The stretch of target in play here is mostly helical, and it poses a mixed problem. Greasy side chains (phenylalanine, tryptophan, leucine, isoleucine, valine, methionine) form much of the surface, but acidic and basic residues sit among them, and some backbone groups can still take hydrogen bonds. A binder has to cover the grease without burying charge badly. The target is an HTH iclR-type domain-containing protein from Sphingomonas, and the binder is a 66-residue minibinder that meets it with two helices.

Structures and outcomes alike come from a structure prediction model; nothing here has been tested at the bench.

Target: MLPKELFAEPGWDLLLELFVADSNGHRLTARDVSDRANIPPTVLSRWLIHLTEIGFIVGDGDGNLDDLLTLSGKALDSIESVMSKANDLREAVS
Starting binder: SPARERGRRRLRRLFSYANIAIEALERLIERAERRGDDEAKREYVRLLYDYAKLAVKIYEKLIEMD

The two are predicted to dock like this:
């Protein structure tokens, strides 16, 4: 299940950067994400702490901007739930 | 590259489902309006906003990858 807070700024900006990197076989540092998604480092740090707490991110480190970040399997499954929800809504219409 | 193409394909799939959700929500909102179901309408409008934001962000990312 995708946490509702991810639909608030900058949740999806962060998530999409990591999702694309994962799809391409690459890992990004927190510094990379801050630069690419234009997220202030202090805001990003708070989000990474939260995402680590709920098991969405692996490798947040100790706040080091140069630590590599990885989406967990839980996060990837939760992104998949977007597609499941869309199907549920389509069924509700019929 | 194969890796870049994989990322683009996964984003397009996610984008497609976000648009499916948007279309369904528009119809659910119309249904709720006809029934006078204000609670359902409020929930569907909130979801529509969330999925519309997601669709825009995916689209912007897809453009960046071109």
């Amino acid at each position: 299940m995708l946490p509702k807070e991810l639909f608030a700024e900058p949740g999806w900006d962060l998530l999409l950067e990591l999702f694309v990197a994962d799809s391409n076989g690459h890992r990004l540092t927190a510094r990379d994400v801050s630069d690419r998604a234009n997220i202030p480092p202090t805001v990003l740090s708070r989000w990474l702490i939260h995402l680590t707490e709920i098991g969405f991110i692996v490798g947040d480190g100790d706040g080091n901007l140069d630590d590599l970040l990885t989406l967990s399997g839980k996060a990837l499954d939760s992104i998949e739930s977007v597609m499941s929800k869309a199907n549920d809504l389509r069924e509700a219409v019929s | 590259s194969p890796a870049r193409e994989r990322g683009r394909r996964r984003l397009r799939r996610l984008f497609s489902y976000a648009n499916i959700a948007i279309e369904a929500l528009e119809r659910l909102i119309e249904r709720a309006e006809r029934r006078g179901d204000d609670e359902a309408k409020r929930e569907y409008v909130r979801l529509l906003y969330d999925y519309a934001k997601l669709a825009v962000k995916i689209y912007e990312k897809l453009i960046e990858m071109d």

Each trial makes one mutation in the template, the best design so far. The template changes only when a mutation beats it.

## Trial 1: R6P

Arg6 sits near the start of the binder's helix 1, only grazing the target's Ser23 and Asn24. What happens when this long, charged side chain becomes a compact proline?

Result: The modelled interface is essentially unchanged, and the template stays. Pro6 grazes the same two residues, while the binder's Ala3 loses its contact with Asn24. Arg6 probably had little contact to lose.

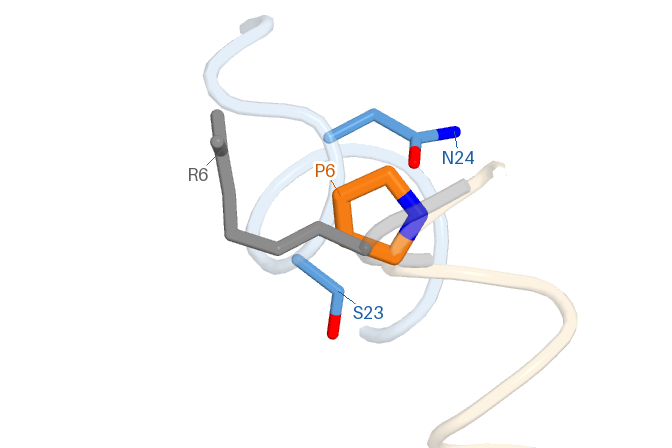
Close-up of R6P, with the old side chain in gray, the new one in orange, and the target's Ser23 and Asn24 in blue. In every panel, a dashed line is a polar contact in that particular model; the description keeps to bonds found in a majority of the models.

## Trial 2: A24S

Ala24, in the second half of helix 1, rests on the target's Leu89. Does adding a hydroxyl group here help or hurt?

Result: Computed binding goes up, and A24S joins the template. Ser24 still sits against Leu89, with no other contact change, so the contacts don't explain the gain.

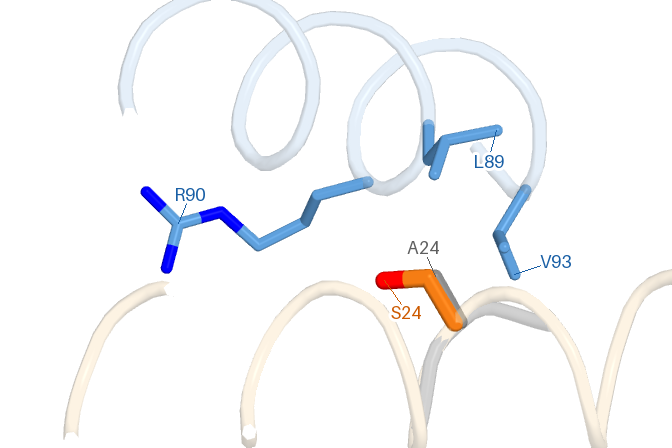
Close-up of A24S beside the target's Leu89, Arg90 and Val93.

## Trial 3: L28G

Leu28, one turn further along helix 1, lies against the target's Ala92 and Val93. How much does that side chain matter if glycine removes it?

Result: The modelled interface deteriorates badly, and the template stays. Gly28 just grazes Val93. Ser24, Arg31 and Tyr51 each gain a contact, but Gly7 loses its backbone hydrogen bond to Asn24 and Leu54 its contact with Val82. The likely cause is the lost hydrophobic side chain.

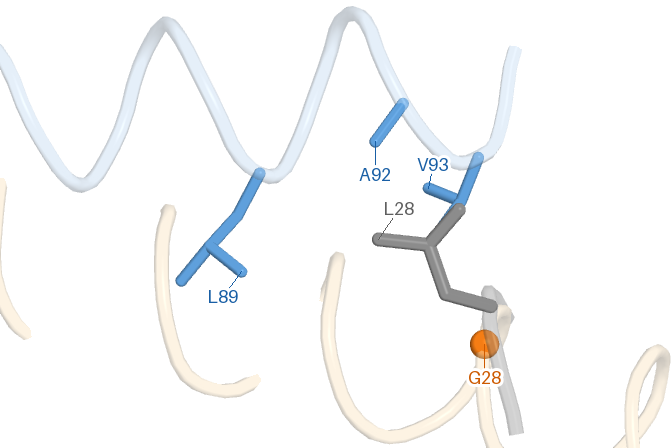
Close-up of L28G beside the target's Leu89, Ala92 and Val93.

## Trial 4: R31Q

Near the end of helix 1, the side chain of Arg31 hydrogen-bonds to the target's backbone at Ala92 and Val93. Can glutamine, also polar but shorter and uncharged, stand in?

Result: The mutation comes out behind in the prediction, and the template stays. Gln31 only brushes Val93, and both backbone hydrogen bonds are gone. Further off, Arg10 loses its salt bridge with Asp22. Glutamine is probably too short to do arginine's job.

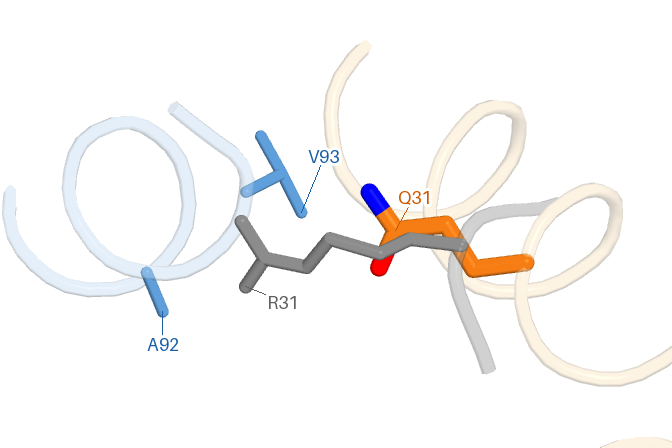
Close-up of R31Q beside the target's Ala92 and Val93.

## Trial 5: L11Y

Leu11, in the first half of helix 1, nestles against the target's Phe19 and Val20. Would an aromatic ring with a hydroxyl suit this greasy spot?

Result: L11Y is expected to reduce affinity sharply, and the template stays. The model no longer places the binder with confidence, so there are no new contacts to read. Tyrosine may simply be too large here.

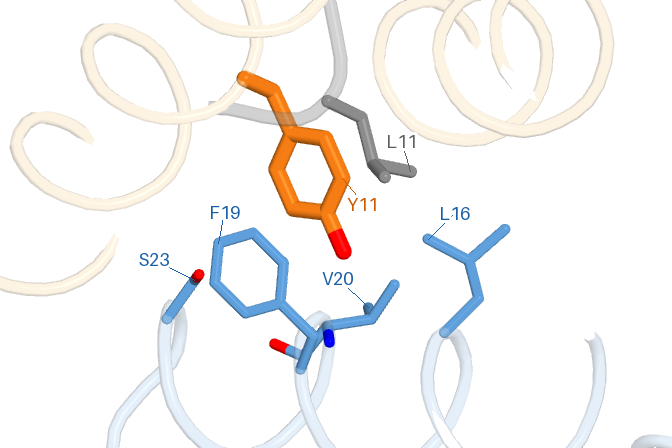
Close-up of L11Y beside the target's Leu16, Phe19, Val20 and Ser23.

## Trial 6: M65Q

Met65, at the end of helix 2, covers the target's Val20. What does a polar side chain of similar length do there?

Result: Computed binding goes down steeply, and the template stays. Gln65 scarcely meets Val20, and the neighbouring Lys61 loses its contact with Val20 too. A polar amide is likely a poor partner for valine.

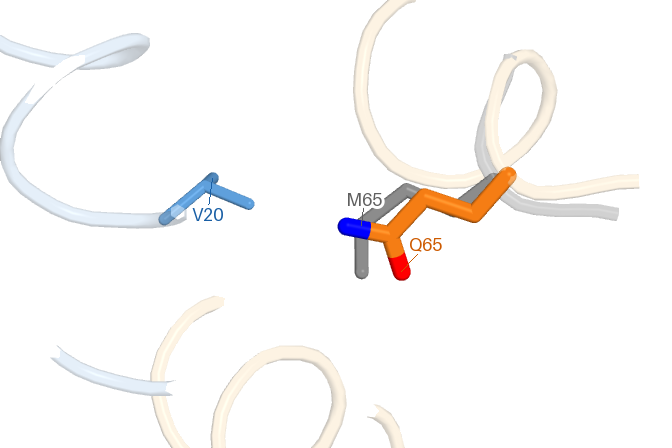
Close-up of M65Q beside the target's Val20.

## Trial 7: D50F

Asp50, in helix 2, touches the target's Phe7. Would a ring at this position make better use of the greasy surroundings?

Result: The modelled interface is far worse, and the template stays. Yet Phe50 reaches Phe7, Trp12 and Val82, more than Asp50 did. Gly7 and Arg6 lose hydrogen bonds at the other end of the interface, but the contacts don't settle why the drop is so large.

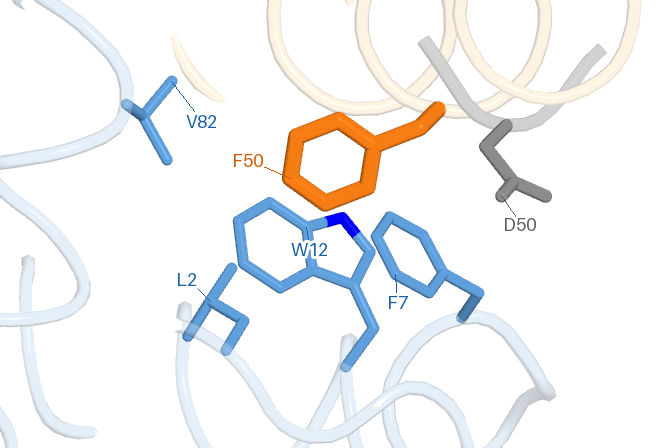
Close-up of D50F beside the target's Leu2, Phe7, Trp12 and Val82.

## Trial 8: E43K

Glu43, in helix 2, has no steady contact with the target. Does reversing its charge matter?

Result: E43K falls behind the template in the prediction, so the template stays. Lys43 has no steady contact either. Hydrogen bonds from Arg6 and Gly7 to the target disappear, but far from the mutation, and the contacts offer no clear reason.

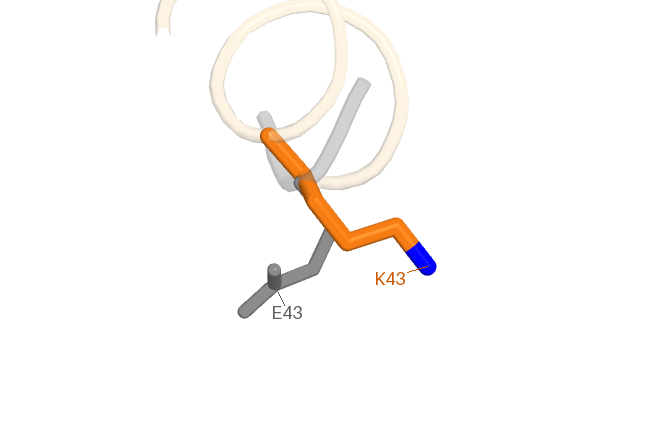
Close-up of E43K, with no target residue close enough to be drawn.

## Trial 9: R13Y

Arg13, in helix 1, forms a salt bridge with the target's Glu80 and leans on Met83. Can tyrosine replace that charge?

Result: The prediction barely moves, and the template stays. Tyr13 grazes Met83 and the salt bridge is gone, while Arg31 gains contact with Val93. The salt bridge seems to add little on balance.

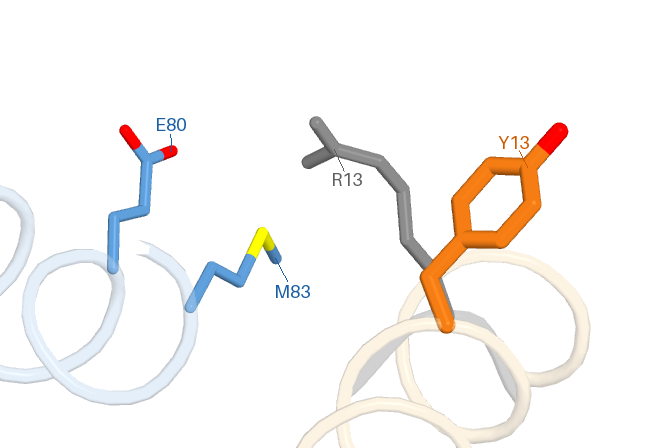
Close-up of R13Y beside the target's Glu80 and Met83.

## Trial 10: I20M

Ile20, midway along helix 1, sits against the target's Ala86 and Arg90. What does a longer, more flexible hydrophobic side chain change?

Result: I20M ranks level with the template, which stays. Met20 keeps both contacts and adds Asn87. One hydrophobic side chain appears to serve about as well as the other.

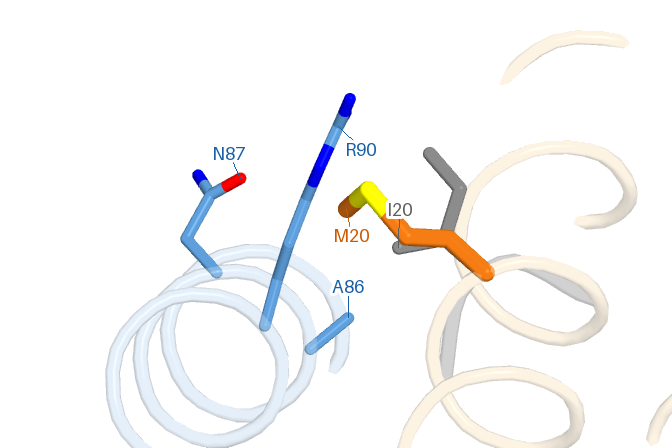
Close-up of I20M beside the target's Ala86, Asn87 and Arg90.

## Trial 11: G7L

Gly7, near the start of helix 1, makes a backbone hydrogen bond to the target's Asn24. With Phe19 and Val20 close by, does a leucine side chain fit here?

Result: G7L is expected to reduce affinity strongly, and the template stays. Leu7 does touch Phe19, Val20 and Ser23, but the backbone hydrogen bond is lost, along with nearby contacts from Ala3, Arg6 and Arg10. The spot is probably too tight for a side chain this large.

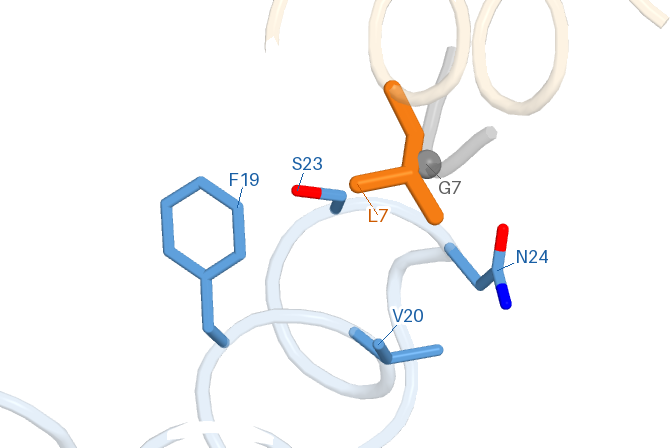
Close-up of G7L beside the target's Phe19, Val20, Ser23 and Asn24.

## Trial 12: E64R

Glu64, near the end of helix 2, lies close to the target's Glu17, two like charges together. Does a positive charge ease the clash?

Result: Computed binding goes down, and the template stays. Arg64 only grazes Glu17, with no salt bridge seen. Simple charge logic favors the mutation, and the contacts don't explain why the model disagrees.

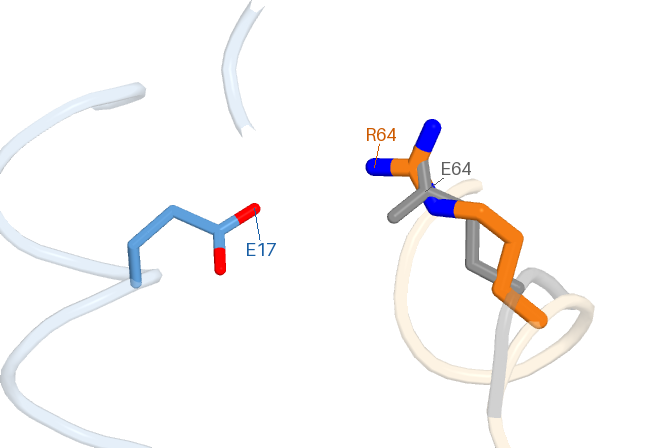
Close-up of E64R beside the target's Glu17.

## Trial 13: R13V

Back to Arg13, with its salt bridge to the target's Glu80 and its contact with Met83. What if the replacement is small and greasy?

Result: There is again no real change in the modelled interface, and the template stays. Val13 grazes Met83, and Tyr51 gains contact with Lys85. Like tyrosine, valine gives up the salt bridge at no clear predicted cost.

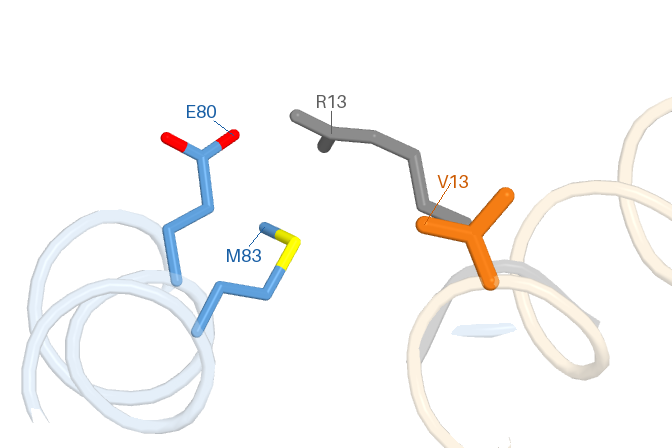
Close-up of R13V beside the target's Glu80 and Met83.

## Trial 14: L54V

Leu54, in helix 2, packs between the target's Trp12 and Val82. Is a slightly smaller hydrophobic side chain enough?

Result: The modelled interface deteriorates, and the template stays. Val54 meets Phe7, Trp12 and Met83 but loses Val82. Several contacts shift elsewhere, including lost hydrogen bonds from Arg6 and Gly7. Valine may be too small to fill the space.

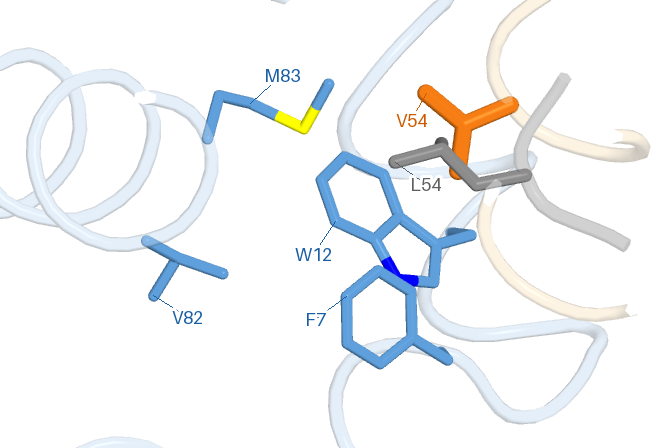
Close-up of L54V beside the target's Phe7, Trp12, Val82 and Met83.

## Trial 15: I58L

Ile58, in helix 2, packs against the target's Leu16. Leucine has the same atoms in a different arrangement; does shape matter?

Result: I58L lands far behind in the prediction, and the template stays. Leu58 has no steady contact with the target, and Ile20 and Lys57 each lose one. With size and greasiness matched, side-chain shape is the likely culprit.

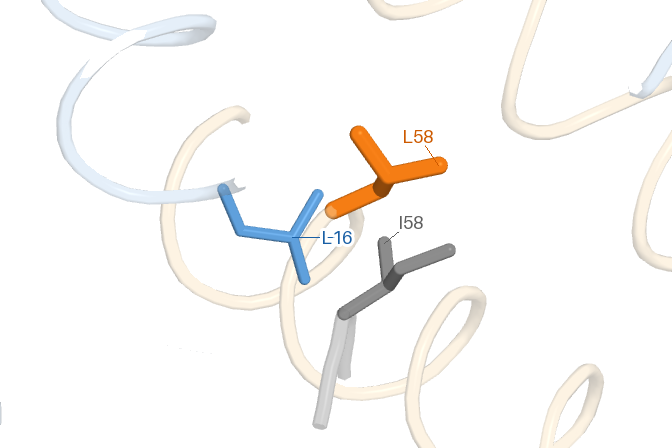
Close-up of I58L beside the target's Leu16.

## Trial 16: K61V

Lys61, in helix 2, forms a salt bridge with the target's Glu17 and covers Val20, though the target's like-charged Arg36 is near. Would a purely greasy side chain do better?

Result: Computed binding drops sharply, and the template stays. The whole binder shifts; Val61 touches Val20 and Asn24, but the link to Glu17 is gone. Losing the positive charge beside Glu17 probably hurts.

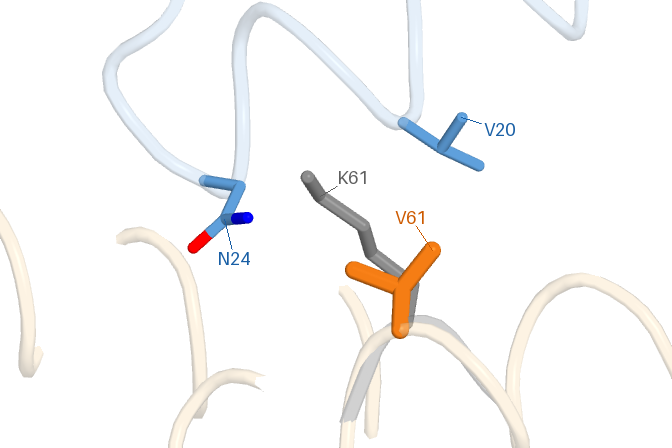
Close-up of K61V, the old binder laid onto the new pose, beside the target's Val20 and Asn24.

## Trial 17: R10Y

Arg10, in helix 1, has a salt bridge with the target's Asp22, a hydrogen bond to Ser23, and contact with Phe19. Can tyrosine make up for those polar links?

Result: R10Y comes out ahead in the prediction and joins A24S in the template. Tyr10 packs on Phe19, Leu76 and Glu80, and its side chain hydrogen-bonds to the backbone of Leu76. An aromatic ring with a polar group probably suits this mixed surface.

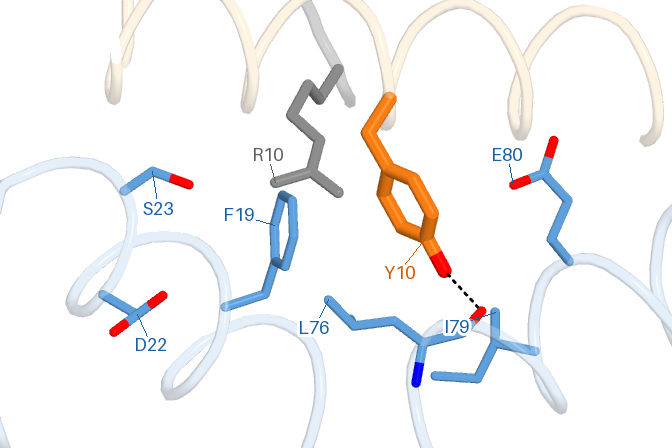
Close-up of R10Y beside the target's Phe19, Asp22, Ser23, Leu76, Ile79 and Glu80.

## Trial 18: K53R

Lys53, in helix 2, forms a salt bridge with the target's Glu9. Does arginine, with the same charge, improve on it?

Result: Predicted affinity holds steady, and the template stays. Arg53 keeps the salt bridge and adds a side-chain hydrogen bond to the backbone of Phe7, while Arg31 loses contact with Val93. The preserved charge probably explains the tie.

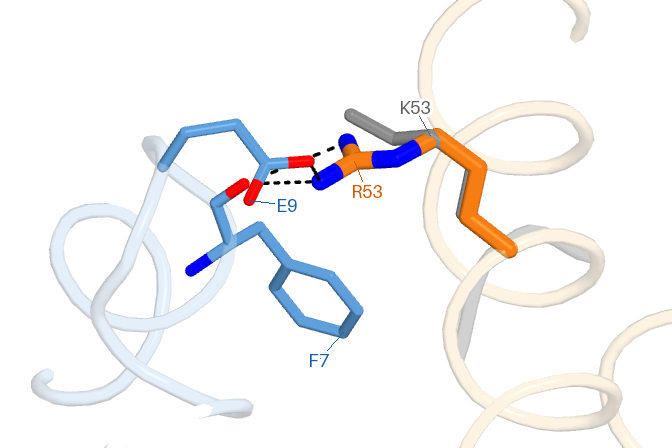
Close-up of K53R beside the target's Phe7 and Glu9.

## Trial 19: L25E

Leu25, in helix 1, packs on the target's Leu89. Can this position accept a negative charge?

Result: The modelled interface collapses, and the template stays. No reliable placement of the binder remains, so new contacts can't be read. A charge facing leucine is the probable problem.

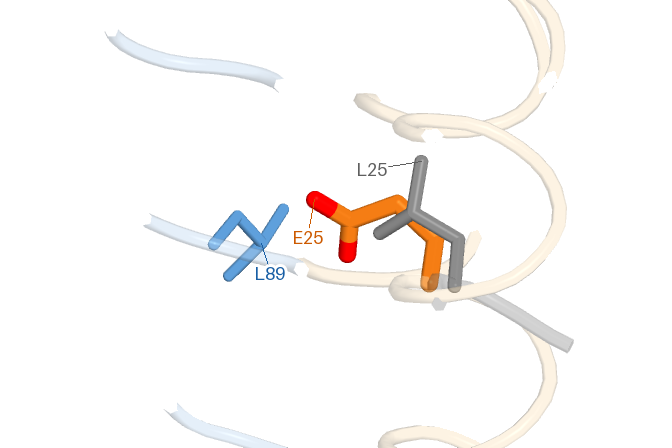
Close-up of L25E beside the target's Leu89.

## The best design

The overall best is the template from Trial 17, carrying A24S + R10Y. It is predicted to be far better than the starting design. In its final model, the side chain of Ser24 also hydrogen-bonds to the backbone of Arg90.

Final binder: SPARERGRRYLRRLFSYANIAIESLERLIERAERRGDDEAKREYVRLLYDYAKLAVKIYEKLIEMD

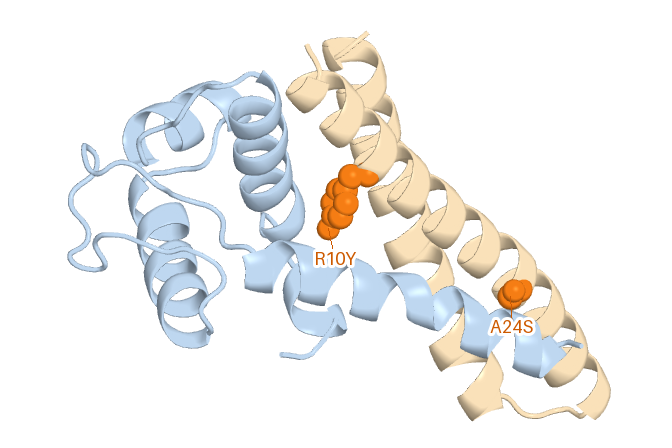
The whole final complex, with the target in pale blue, the binder in pale orange, and the side chains that differ from the start as orange spheres.

## What this target wants from a binder

The predictions favor a greasy core with well-placed polar contacts around it. On helix 1, keep leucine at positions 11, 25 and 28, facing the target's Phe19, Leu89 and Val93. On helix 2, keep Leu54, Ile58 and Met65. Hydrophobic character alone isn't enough: valine at 54 and leucine at 58 both fall behind.

Polar side chains earn their place where they have a partner. Arg31 suits the backbone at Ala92 and Val93, and Lys61 suits Glu17. Tyrosine at 10 beats arginine by pairing a ring with a hydrogen bond. Serine at 24 beats alanine, for reasons less clear.

Some positions are forgiving. Arg13 can become tyrosine or valine, Ile20 methionine, Lys53 arginine and Arg6 proline with little predicted change.

Avoid a glutamate at 25, a glutamine at 65, and bulk at 7, 11 or 50, even where it adds contacts. Positive charge at 43 or 64 is also disfavored, though the contacts don't say why. Only one or two replacements were tried at any position, so these are leads to test, not rules.